Variants of a minibinder against a Nocardia oxidoreductase-like protein

The target was a Gfo/Idh/MocA-like oxidoreductase N-terminal domain-containing protein from Nocardia, and the sequence used may be one domain of it. Its site combined a helical patch, a short strand with an accessible backbone edge, and loops bearing proline and aromatic side chains.

The target sequence was: MRTHPTAFAWVDLAVSPWSELDNARIRRLARQLGYRLYWPRPSVLPLVDQIRAADVDAVIAPSPTHFDVIQLHALMCVVDVETAEPRMSFARWTTFPGMVGQA

The starting design, a minibinder of 71 residues, was: SEKRFKHTSKSGINYEVVVDENGNIRVYREGKPVPEEAGGKIYSKDMSDEELKEFLKLLIEAQDLELLLLQ

The two are predicted to dock like this:
Amino acid sequence: MRTHPTAFAWVDLAVSPWSELDNARIRRLARQLGYRLYWPRPSVLPLVDQIRAADVDAVIAPSPTHFDVIQLHALMCVVDVETAEPRMSFARWTTFPGMVGQA
Amino acid sequence: SEKRFKHTSKSGINYEVVVDENGNIRVYREGKPVPEEAGGKIYSKDMSDEELKEFLKLLIEAQDLELLLLQ
Repeated sequence: MRTHPTAFAWVDLAVSPWSELDNARIRRLARQLGYRLYWPRPSVLPLVDQIRAADVDAVIAPSPTHFDVIQLHALMCVVDVETAEPRMSFARWTTFPGMVGQA
Repeated sequence: SEKRFKHTSKSGINYEVVVDENGNIRVYREGKPVPEEAGGKIYSKDMSDEELKEFLKLLIEAQDLELLLLQ
């Protein structure tokens, strides 16, 4: 990781209409954690593909309700997941080298 | 002051999740501990037990999916 970590700002508009409150919560958390924010444009790609293409260190969302199981699983293989309210942190799976096991 | 939560995943695997007083999440799968770094952490202290259970179910199902895909 470089000295300027970046976080992908994620709001699922089906869960929460784009709102000033959600954006403010994400900005505040990014400042607290030391991340630069990447604000994605609308995309038809799966979330994990957008995040891999953005080459970020974390994803920040307003709450865990913005993810489904498939998304959360895929994201935790690649990035840290942070939520603002409730404030929760899910570190990417650091055991994946041992869990991968196969060449 | 620990909170304990049991959940049987969609695949039928029995999990227990323990949240300690500092908010650290530990996961047990069929009685065996999952690596601590895979559990995450909760910083909010005013979350209801119902809200907590819902978010922990999401984490469990994501971990369960990871296990199934590694087979």

Every structure and outcome here came from computational prediction, and none was checked by experiment.

In the starting model, binder residues 41 to 44 ran alongside target residues P86 to S89, while the binder's helix, from F55 to L70, lay across the rest of the site. All mutations were in the binder. Each mutant was compared with the parent sequence, meaning the best design up to that point.

1. The first mutant combined S to T at position 44, Q to R at position 63, L to G at position 65 and L to F at position 70. Predicted affinity was much lower, and the parent sequence stayed. The original residues had met the target at P86 and R87, at W93, at I70 and H73, and at M99, respectively, but the mutant could not be placed reliably. Glycine removes a side chain and tends to loosen a helix, which made it a suspect, though no single mutation could be blamed.

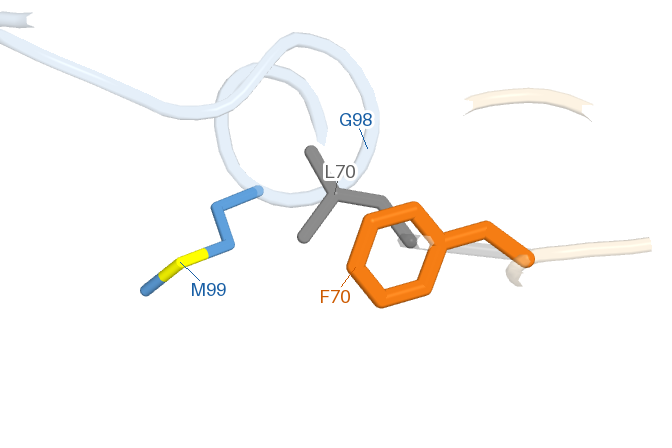
L to F at position 70 near target G98 and M99, with the old side chain gray, the new one orange and the target's residues blue. These views use one predicted model apiece and draw its polar contacts as dashes; a bond that most other predictions lack is treated as absent in the text.

2. E to V at position 66, on its own, was predicted to be severely damaging. The glutamate had hydrogen-bonded to target H73 and rested against both that ring and target W93. With valine, no dependable binding mode emerged. A short, branched side chain may have been unable to span the distance to those rings.

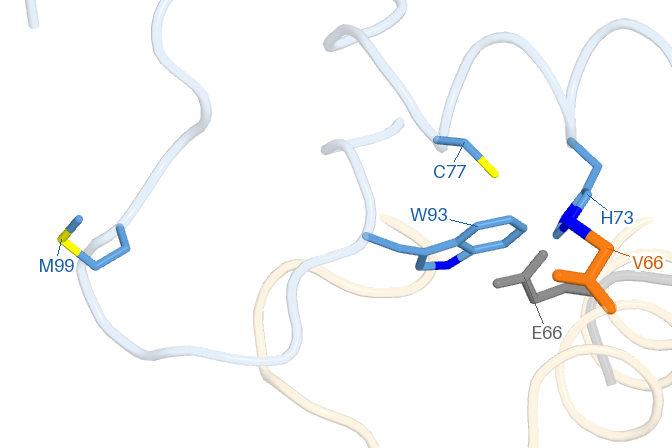
E to V at position 66, with target H73, C77 and W93.

3. With I to V at position 42, the modelled interface improved, and this mutant became the parent sequence. Isoleucine, in the binder's strand, had packed against target M88, whereas valine, one carbon smaller, only grazed target R87 and M88. Both residues suit a strand, and the lighter contact did not explain the gain.

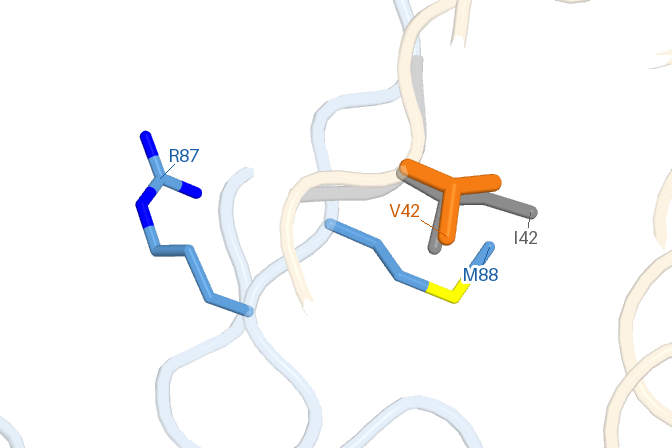
I to V at position 42, beside target R87 and M88.

4. Next door, K to Y at position 41 gave a far poorer predicted binder. The lysine had paired with target S89 through a backbone hydrogen bond, and the mutant's position on the target was uncertain. Tyrosine has the same backbone groups, so the cause was unclear, although its ring may have disturbed the way the strands lay together.

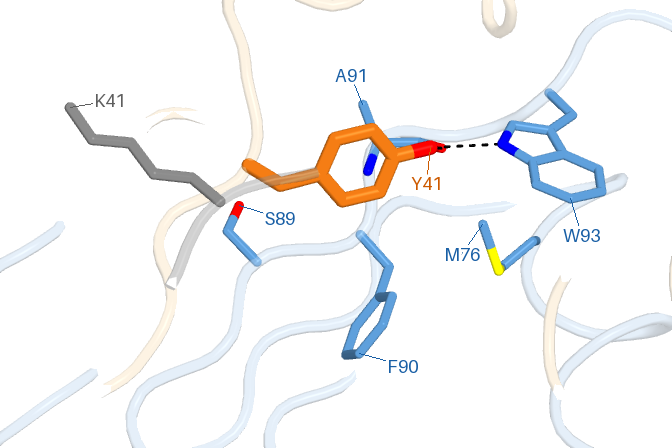
K to Y at position 41, with target S89, F90 and A91.

5. This mutant carried G to Y at position 39, L to V at position 58, L to I at position 59 and L to V at position 69. The modelled interface deteriorated sharply, leaving no trustworthy arrangement. Binder L58 had nestled among target P64, D68, V69 and L72, and binder L59 against target M76 and F90, while the other two positions made only glancing contact. Reshaping both packed leucines could have spoiled the fit, but so could replacing a flexible loop glycine.

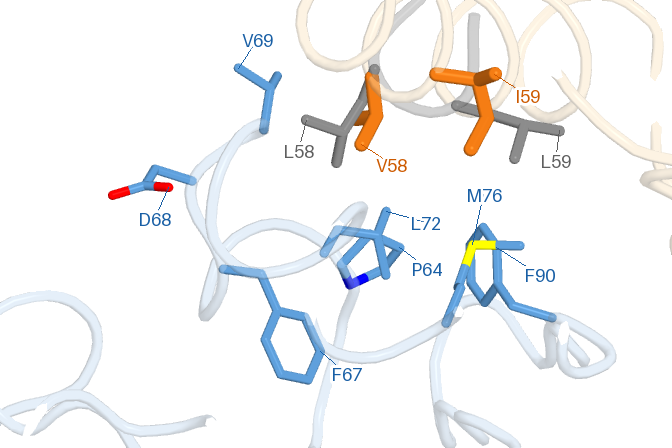
L to V at position 58 and L to I at position 59, with target P64, V69, L72, M76 and F90.

6. Together, M to A at position 47, E to R at position 66, L to R at position 69 and L to I at position 70 were predicted to be tolerated, with no clear gain, and were not kept. Binder A47 lost most of the contact with target P86, R69 still only brushed target H73, and I70 had no consistent partner. Binder R66 gave up target H73 but stayed against W93 and hydrogen-bonded to the T94 backbone, while binder Q63 gained a hydrogen bond to target W93. Gains and losses may have cancelled.

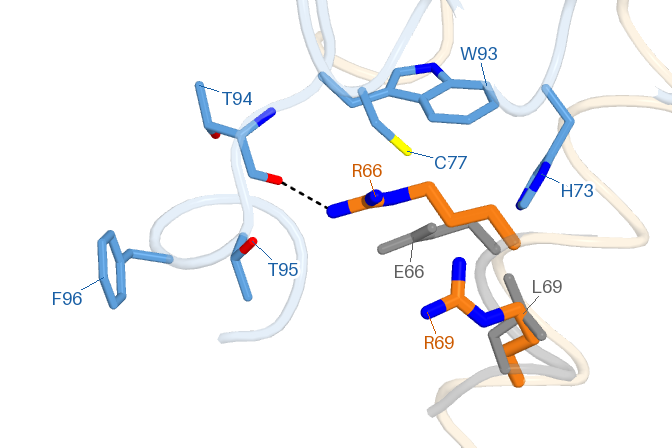
E to R at position 66 and L to R at position 69, with target H73, W93 and T94.

7. S to D at position 44 left predicted affinity about the same, so serine stayed. Both residues sat against target P86 from this binder loop, but aspartate lacked the parent's backbone hydrogen bond to target R87. That particular bond therefore appeared dispensable.

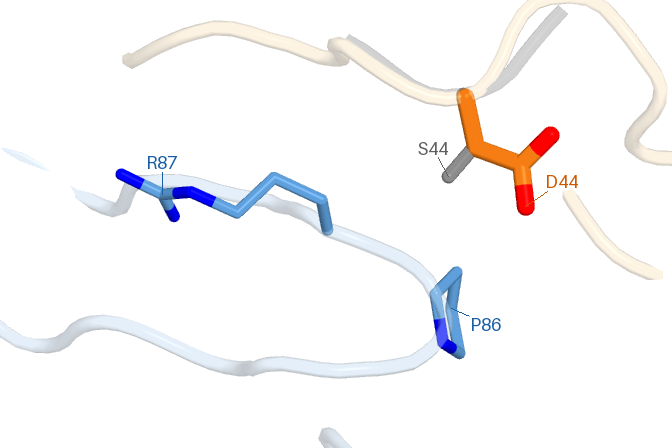
S to D at position 44, beside target P86 and R87.

8. In the same loop, M to W at position 47 was predicted to be highly damaging. Methionine had leaned on target P86, and the tryptophan mutant found no convincing placement. Since alanine had been tolerated here among other mutations, excess bulk seemed a likelier problem than the loss of methionine's contact.

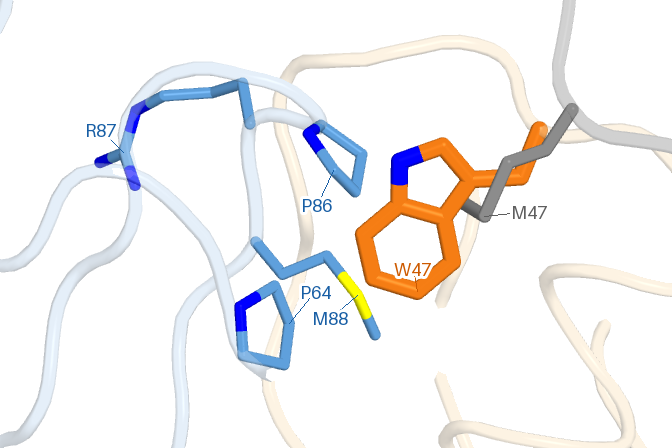
M to W at position 47, overlaid on the parent's pose, with target P64, P86, R87 and M88.

9. After Y to S at position 43, predicted affinity was far lower. The tyrosine had made a backbone hydrogen bond with target R87 and lain along R87, M88 and S89, whereas the mutant's contacts could not be assigned with confidence. Serine could in principle keep the backbone bond, which suggested that the ring's broad covering of the target strand mattered.

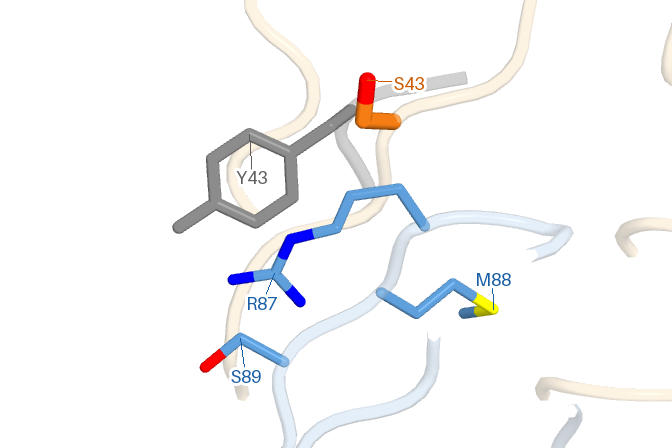
Y to S at position 43, overlaid on the parent's pose, with target R87, M88 and S89.

10. Back in the helix, L to G at position 59 made a much poorer predicted binder, with no settled orientation on the target. Leucine had bridged the hydrophobic side chains of target M76 and F90. Glycine probably left that space empty and made the helix less stable as well.

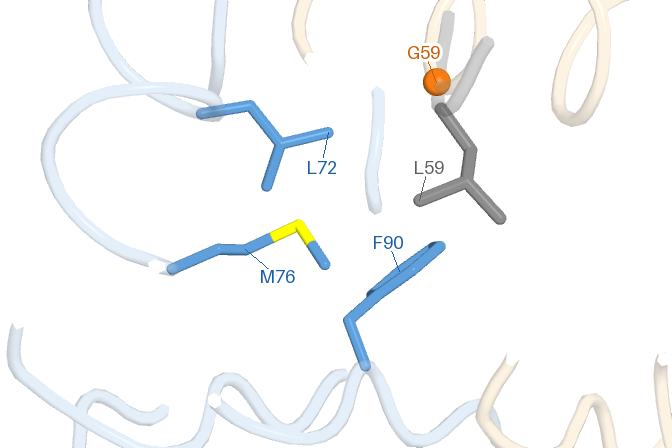
L to G at position 59, overlaid on the parent's pose, with target L72, M76 and F90.

11. One turn along, A to Q at position 62 caused the modelled interface to deteriorate greatly. Alanine had sat snugly against target L72 and H73, and glutamine yielded no reliable complex. The two helices probably came too close here to admit a long polar side chain.

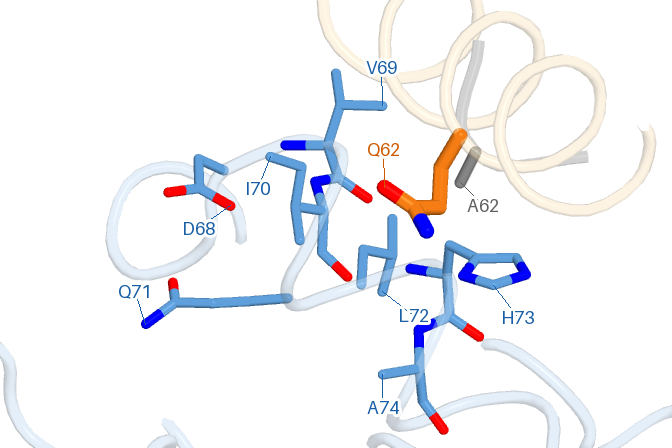
A to Q at position 62, overlaid on the parent's pose, with target V69, L72 and H73.

12. The combination of E to F at position 37, G to I at position 39, Y to S at position 43 and L to D at position 70 was predicted to be very damaging, and its binding mode was unresolved. Binder E37 and G39 had only skimmed the target between S89 and R92, as binder L70 had target F96. Losing the tyrosine's packing on target R87 to S89 had already been costly alone, so this mutant said little about the other mutations.

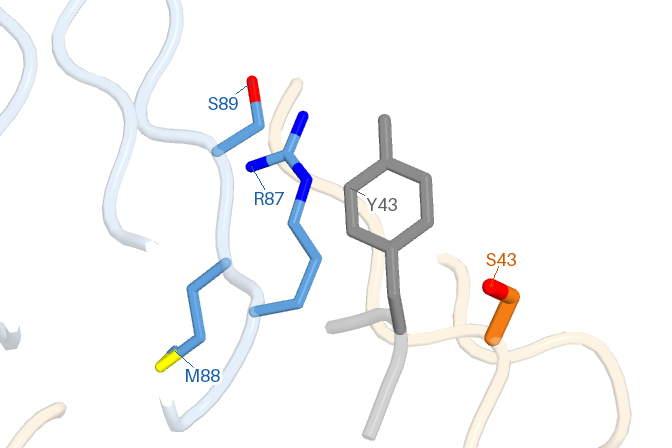
Y to S at position 43 in the combined mutant, overlaid on the parent's pose, with target R87, M88 and S89.

13. F to D at position 55 lowered predicted affinity drastically. The phenylalanine ring had reached from the binder's helix to target P64, T65, P86 and M88, and the aspartate mutant had no credible fit. A small charged group would be expected to fill this largely nonpolar patch badly and to pay a price for shedding water.

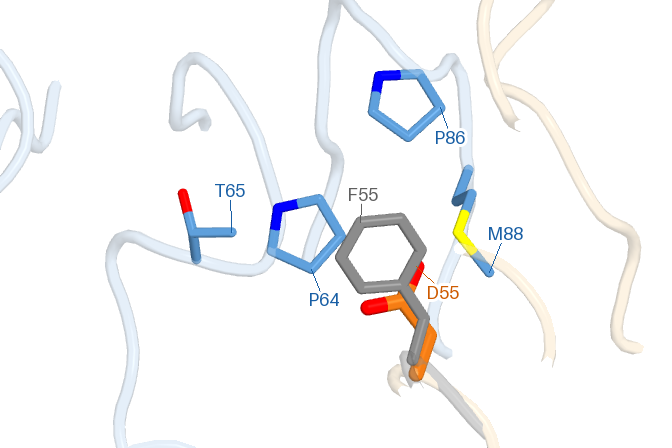
F to D at position 55, overlaid on the parent's pose, with target P64, T65, P86 and M88.

14. The mutant with E to L at position 37 was a far poorer predicted binder and could not be positioned with any certainty. This loop glutamate had made only faint contact with target A91 and R92, too little to explain so large an effect. Its negative charge may have been useful near the target's arginine.

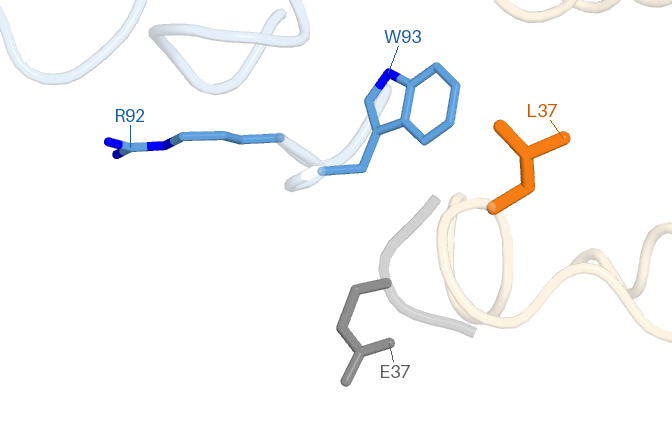
E to L at position 37, overlaid on the parent's pose, with target R92 and W93.

15. E to Y at position 66 was predicted to be advantageous, and it joined V42 in the parent sequence. Tyrosine gave up glutamate's hydrogen bond to target H73 but kept the packing against H73 and W93, added target C77, and hydrogen-bonded to the backbone of target T95. Set beside the valine mutant, this suggested that reach and packing mattered more here than negative charge.

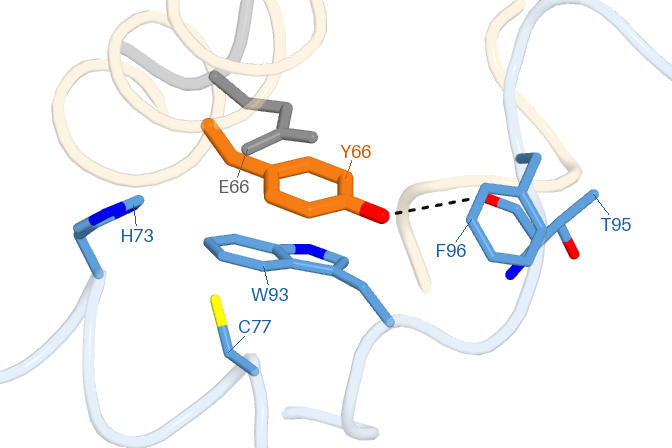
E to Y at position 66, with target H73, C77, W93 and T95.

16. This mutant brought together G to A at position 40, F to Y at position 55, Q to V at position 63 and Y to L at position 66. Predicted affinity was higher, and all four passed into the parent sequence. Binder A40 pressed on target F90, which glycine had hardly reached, and Y55 kept the same partners as phenylalanine. Binder V63 drew back from target W93, while L66 held target H73 and W93 and exchanged C77 and T95 for F96. Elsewhere, binder E37 gained packing on target W93 and hydrogen bonds to T94, whereas binder Y43 left target M88 and binder S44 lost its backbone pairing with target R87. The credit belonged to the set, since no mutation was isolated.

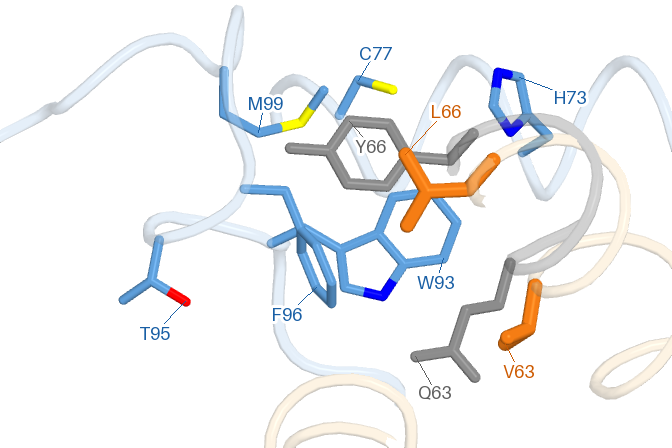
Y to L at position 66 and Q to V at position 63, with target H73, W93 and F96.

17. With L to N at position 65, the modelled interface deteriorated badly, so leucine stayed. It had lain against target H73, while asparagine only brushed target V69 and H73. Binder E37 also lost hydrogen bonds to target W93 and T94, and new packing of binder Y43 on target M88 and binder V63 on target W93 did not compensate. A polar residue less suited to a helix may have shifted the binder's seating.

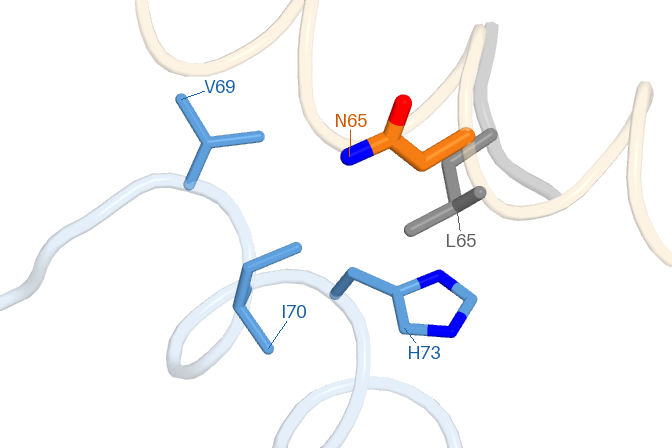
L to N at position 65, with target V69, I70 and H73.

18. L to F at position 58 was predicted to be strongly damaging and was not kept. The ring retained target P64, D68 and V69 but met F67 in place of L72. Binder Y43 regained target M88, yet binder E37 lost its hold on target W93 and the T94 backbone. The hollow apparently needed leucine's shape as well as its hydrophobicity.

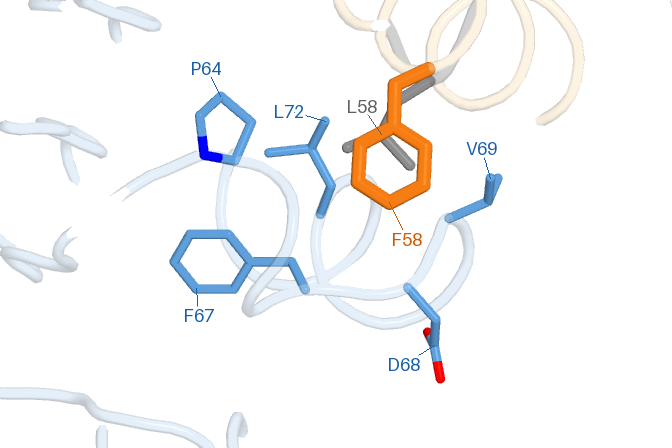
L to F at position 58, with target P64, F67, D68, V69 and L72.

The best design overall was mutant 16, a far better predicted binder than the start, with a confidently modelled interface. It differed from the start by carrying A40, V42, Y55, V63 and L66.

Its sequence was: SEKRFKHTSKSGINYEVVVDENGNIRVYREGKPVPEEAGAKVYSKDMSDEELKEYLKLLIEAVDLLLLLLQ

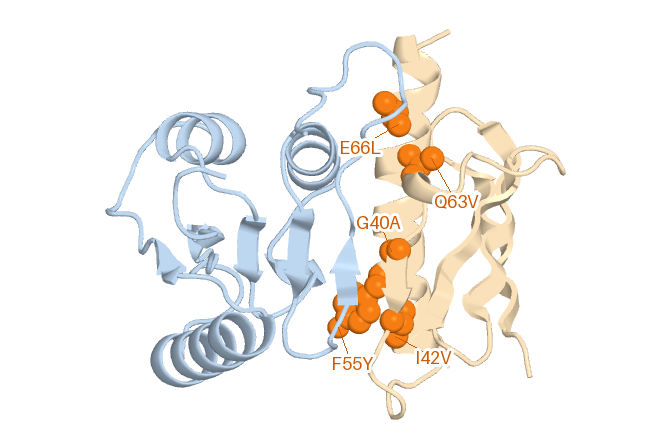
The whole final complex, with the target pale blue, the binder pale orange and the side chains that differ from the start as orange spheres.

So what did this target want from a binder? Along its strand, the predictions favored backbone pairing from binder K41 and Y43 to target S89 and R87, with the ring at position 43 retained and valine preferred to isoleucine at 42. They also favored keeping binder E37, which in the final model hydrogen-bonded along the target loop from W93 to F96.

On the binder's helix, the predictions favored a closely fitted hydrophobic face. That meant an aromatic ring at 55 against target P64 and P86, leucine at 58 against target V69 and L72, leucine at 59 against target M76 and F90, and a small alanine at 62 with leucine at 65 beside target H73. Position 66 did best with a side chain spanning target H73 and W93, either tyrosine or, alongside other mutations, leucine.

The predictions argued against large rings at binder positions 41, 47 and 58, against the polar replacements tried at 43, 55, 62 and 65, and against leucine at 37, glycine at 59 and valine at 66.